# Designing a Minibinder Against CcmA

How does a small protein grip a surface of strands and loops, where greasy side chains, charged groups and backbone amides lie side by side? Burying carbon is generally favorable, but every polar group pulled out of water needs a new partner. The target posing this problem is CcmA, a bacterial cell shape determination protein.

Target sequence: MFGKKNESKPLGRIDSLIGAGTRIEGSVYFTGGLRIDGEIKGSILAADGASSSMLVLSEHARIEGAVSVAHLVTNGTVVGPVAVTQSLEMQSKAQIVGDVEYAVIEMHQGAVIEGRLLHSANKPVELKLATSA

Starting binder: GPSVEAFFDEKGYLAASFDGEVVRMGQSRRSLREQRSAEEVRHLAEVLFELASRRLGRPLSAAEARALEREMLRLWRAV

Every structure and every change in binding here is computed by a prediction model, not measured. Each candidate is made from, and compared with, the best design so far, called the reference. The binder has 79 residues, so any higher residue number belongs to the target.

## The loop after strand 3 and its surroundings

Problem: The binder's loop residue Gln27 hydrogen-bonds to the backbone of target Ile113 and Gly115. Which way does Q27R shift affinity?

Solution: Downward; predicted affinity drops sharply. The model cannot place the binder with confidence. Arginine may be too long, and its charge unwelcome near Arg116.

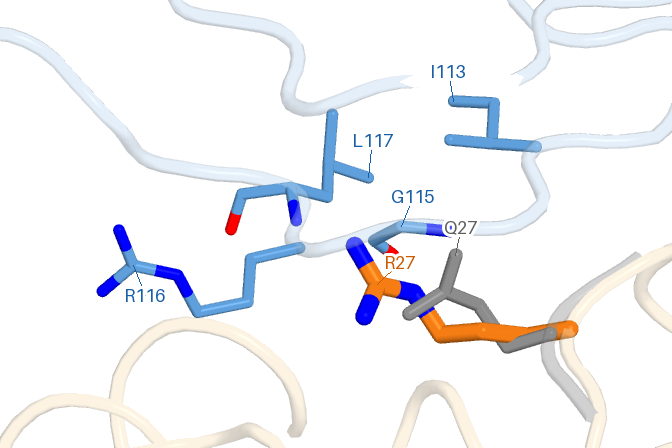
Q27R laid onto the reference pose near target Ile113, Gly115, Arg116 and Leu117, with the old side chain gray, the new one orange and target residues blue. Throughout, dashed lines are the polar contacts of just the one model drawn; the text goes by what most predictions agree on, which may be fewer bonds.

Problem: Met25 in strand 3 rests on Met107, loop residue Arg36 lies against the like-charged Arg116, and Arg54 in helix 2 grazes Ile105 and Glu106. Can you tell me whether M25I/R36Q/R54V improves affinity?

Solution: No, computed affinity falls steeply. No reliable complex emerges, and the blame cannot be divided among the three edits.

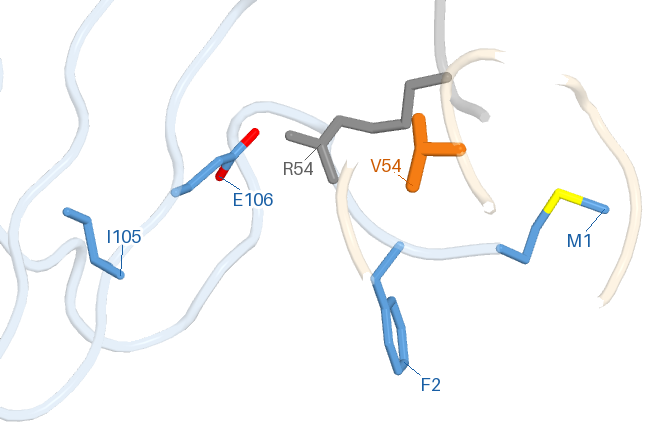
R54V with target Met1, Phe2, Ile105 and Glu106.

## Helix 2 opposite Leu117

Problem: Leu44 in helix 2 sits against target Leu117. Would L44F make the binder better?

Solution: Probably not; it looks worse. The binder's placement becomes uncertain, perhaps because the ring needs more room than this spot offers.

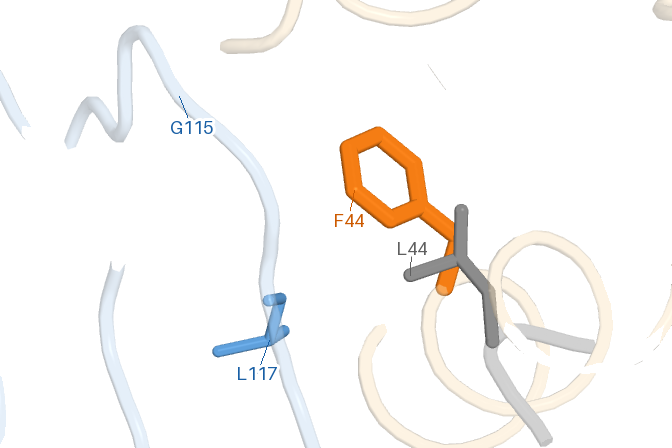
L44F with target Gly115 and Leu117.

Problem: At that same contact with Leu117, in which direction does L44A move affinity?

Solution: Upward; predicted affinity rises greatly, and this candidate becomes the reference. Ala44 only brushes Leu117, but hydrogen bonds rearrange elsewhere. The backbone of Arg24 bonds to Gln109, Gly26 pairs backbone to backbone with Ala111, and Gln35 reaches the backbone of Leu117. Meanwhile, Gln27 loses its bonds to Ile113 and Gly115, and Arg55 its bond to Met107. Since alanine beats leucine and leucine beats phenylalanine, less bulk plausibly lets the binder settle into better strand pairing.

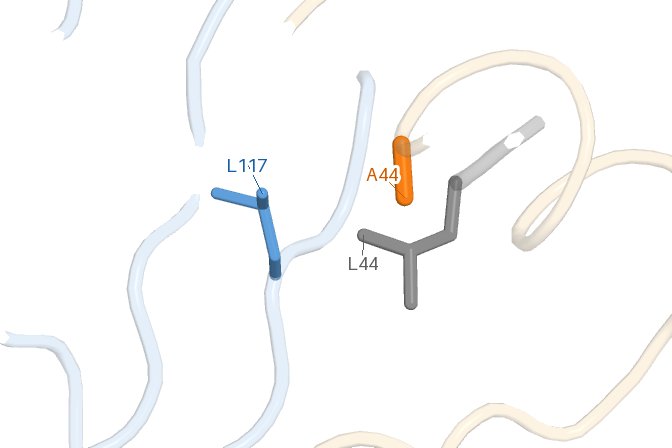
L44A with target Leu117.

## Strand 2 and the loops

Problem: Tyr13 in strand 2 covers target Val112. Could you say whether Y13R improves affinity?

Solution: No, a large loss is predicted, with no dependable binding arrangement. A flexible, charged chain is probably a poor substitute for an aromatic ring over valine.

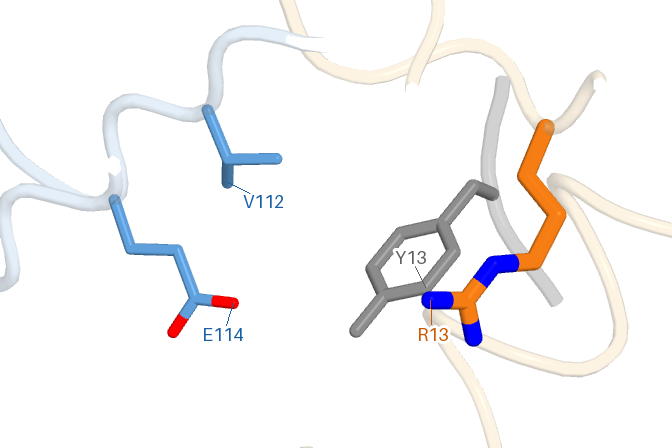
Y13R with target Val112 and Glu114.

Problem: Gln27 now only skims Ile113, Gly115 and Leu117. Loop residue Gln35 bonds to the Leu117 backbone, and Ala67 in helix 3 has no consistent target contact. Would Q27I/Q35S/A67R make a better binder?

Solution: Probably, yes, and all three edits enter the reference. Ile27 nestles against Ile113, while Ser35 and Arg67 make no lasting contact with the target. Arg36 and Glu40 let go of Arg116, and Val47 of Met107. The new hydrophobic contact may outweigh those losses, but this candidate alone cannot assign credit.

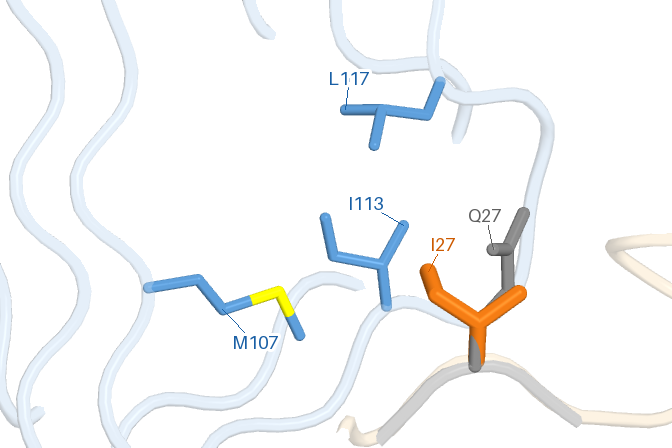
Q27I with target Met107, Ile113 and Leu117, the old binder laid onto the new pose.

Problem: Ile27 lies against Ile113. Which way does affinity go with the reversal I27Q, leaving Ser35 and Arg67 in place?

Solution: Far downward, by prediction, so Ile27 stays. Glutamine again only skims the target, although Arg36 regains Arg116 and Val47 regains Met107. This isolates the value of isoleucine. It likely buries nonpolar surface where glutamine, lacking its earlier hydrogen bonds, offers little.

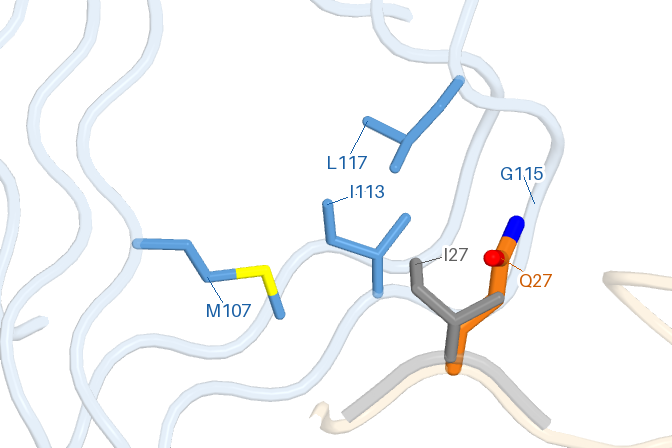
I27Q with target Met107, Ile113, Gly115 and Leu117.

## Polar positions in and around helices 1 and 2

Problem: Glu46 in helix 2 has no regular partner on the target. Can anyone tell me whether E46L improves affinity?

Solution: No, modelled affinity drops heavily. Leu46 meets Val125 and Leu127, and Phe49 meets Leu129, but Arg24 loses its packing against Gln109, as does Leu51 against His108. Engaging the target's tail may come at the expense of the main site.

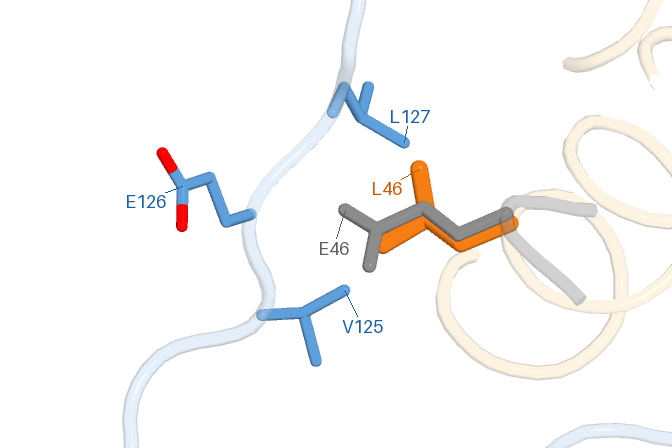
E46L with target Val125, Glu126 and Leu127.

Problem: Ser31 in helix 1 hydrogen-bonds to the backbone of Gly115. Would S31A make the binder better?

Solution: Probably not; it looks much worse, and the model finds no convincing fit. Alanine lacks only the hydroxyl, which suggests that this hydrogen bond is an anchor.

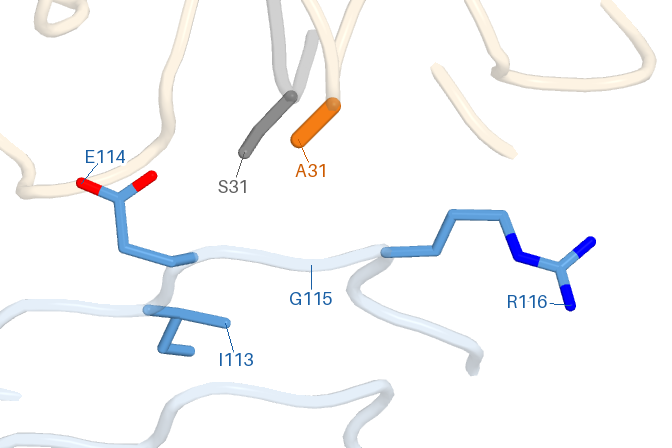
S31A with target Ile113, Glu114, Gly115 and Arg116.

Problem: Loop residue Ser28 hydrogen-bonds to Glu114. In helix 2, Glu40 lightly brushes Leu118 and Glu46 has no stable contact. Where does S28I/E40N/E46F send affinity?

Solution: Downward; the expected loss is large and the docking uncertain. Removing the Ser28 hydroxyl could contribute, but none of these edits is tested alone.

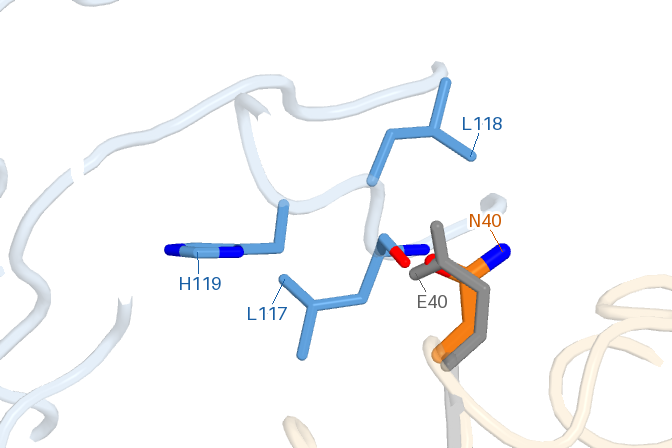
E40N with target Leu117, Leu118 and His119.

## The target stretch from Ala111 to Arg116

Problem: Tyr13 covers Val112, Gly26 in strand 3 pairs with the backbone of Ala111 and Ile113, and Glu34 in helix 1 leans on Arg116. Would you tell me whether Y13M/G26M/E34D improves affinity?

Solution: No, predicted affinity plunges, leaving no trustworthy complex to inspect. A side chain at position 26 might obstruct strand pairing, though either other edit could also matter.

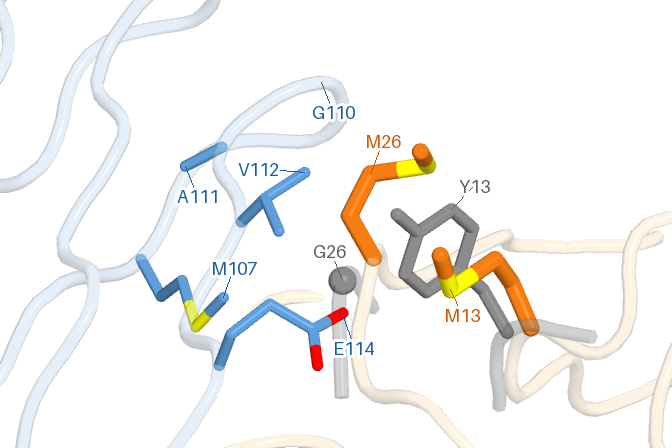
G26M and Y13M laid onto the reference pose, with target Met107, Gly110, Ala111, Val112 and Glu114.

Problem: Consider Glu34 by itself, resting against Arg116. Would E34L improve the binder?

Solution: Probably, yes, and it joins the reference. Leu34 lies across both Gly115 and Arg116. Ser31 gains a hydrogen bond to Glu114, Arg36 touches Arg116 again, and Glu40 recovers its salt bridge to Arg116. Leucine plausibly suits the exposed glycine and the arginine's hydrocarbon stem, leaving the charge to Glu40.

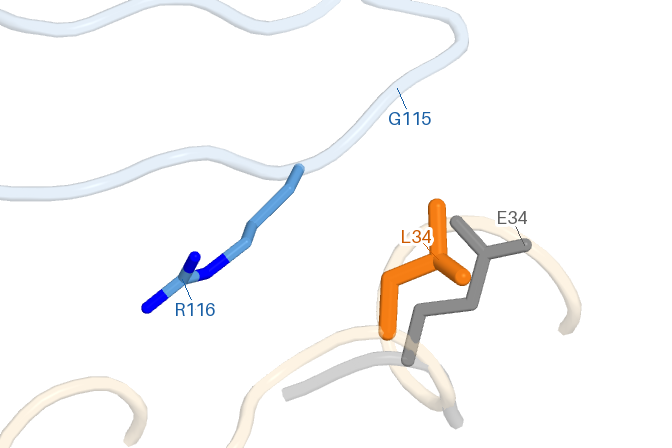
E34L with target Gly115 and Arg116.

Problem: Arg36 touches Arg116, bringing two positive charges close. In which direction does R36V shift affinity?

Solution: Downward; computed affinity drops. Val36 still contacts Arg116 and the like charge is gone, so the contacts do not explain this result.

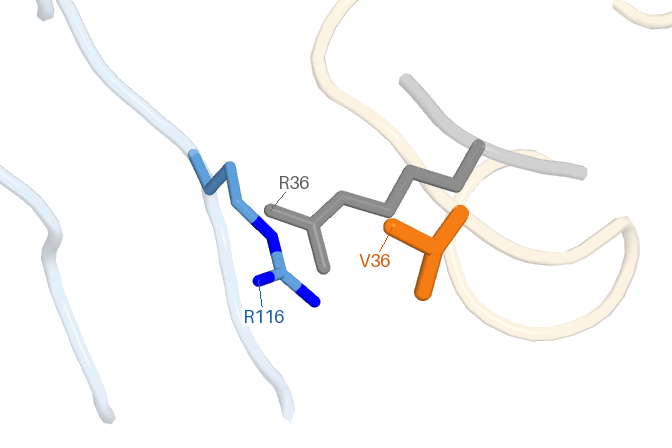
R36V with target Arg116.

Problem: Tyr13 now hydrogen-bonds to Glu114 as well as covering Val112. Can you say whether Y13R improves affinity in this setting?

Solution: No, predicted affinity again falls steeply, and the binder's position is unresolved. Arginine could in principle pair with Glu114, but that apparently cannot replace the ring and its hydroxyl.

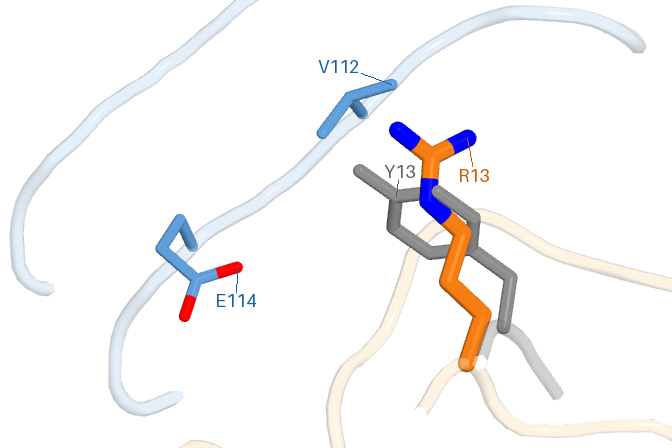
Y13R beside target Val112 and Glu114.

Problem: Ser31 now bonds to Glu114 and to the backbone of Ile113 and Gly115. Would S31Y make the binder better?

Solution: Probably not; it looks far worse, with no credible docking. Tyrosine keeps a hydroxyl but holds it much farther out. Together with S31A, this suggests that the position needs both a hydroxyl and small size.

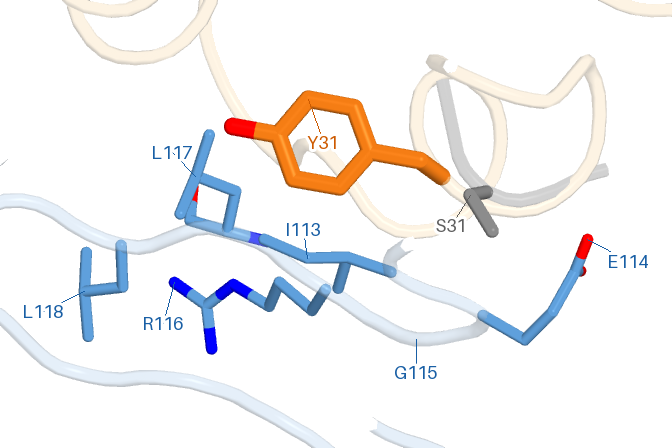
S31Y laid onto the reference pose, with target residues Ile113 through Leu118.

## Helix 2 opposite His119

Problem: His43 in helix 2 rests against target His119. Which way does H43D move affinity?

Solution: Neither way; predicted affinity is about the same, and the reference keeps histidine. Asp43 also contacts His119, so this position seems tolerant.

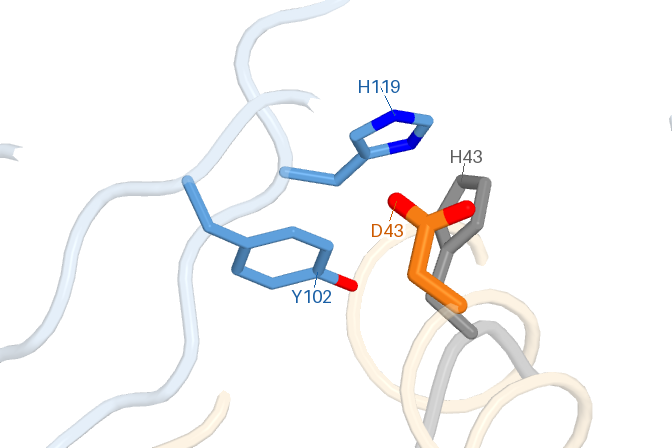
H43D with target Tyr102 and His119.

## The whole interface

The best design carries Q27I/E34L/Q35S/L44A/A67R. It has a confidently modelled interface and is predicted to bind far better than the starting binder.

Final sequence: GPSVEAFFDEKGYLAASFDGEVVRMGISRRSLRLSRSAEEVRHAAEVLFELASRRLGRPLSAAEARRLEREMLRLWRAV

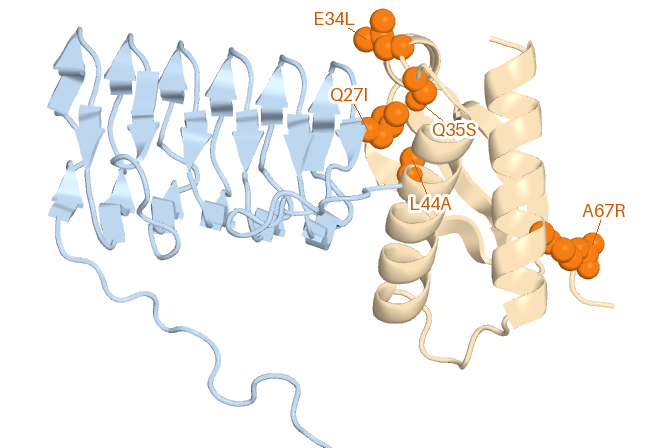
The final complex, with the target pale blue, the binder pale orange and side chains that differ from the start as orange spheres.

What, then, does CcmA want? The predictions favor backbone pairing between binder Gly26 and target Ala111 and Ile113, supported by a small hydroxyl side chain at position 31. Tyr13, Ser28, Arg30 and Ser31 all supply polar partners for target Glu114.

Around these bonds, the predictions favor fitted nonpolar contacts: tyrosine at 13 over Val112, isoleucine at 27 against Ile113, and leucine at 34 across Gly115 and Arg116. Position 44 does best small, and position 36 prefers arginine to valine. Met25, Val47, Leu51, Arg54 and Arg55 line the target from Ile105 to Gln109, and Glu40 pairs with Arg116, though their individual worth is untested.

The predictions argue against bulk at 31 or 44, removing the hydroxyl at 31, arginine at 13 or 27, and hydrophobic contacts with the target's tail that cost packing at the main site.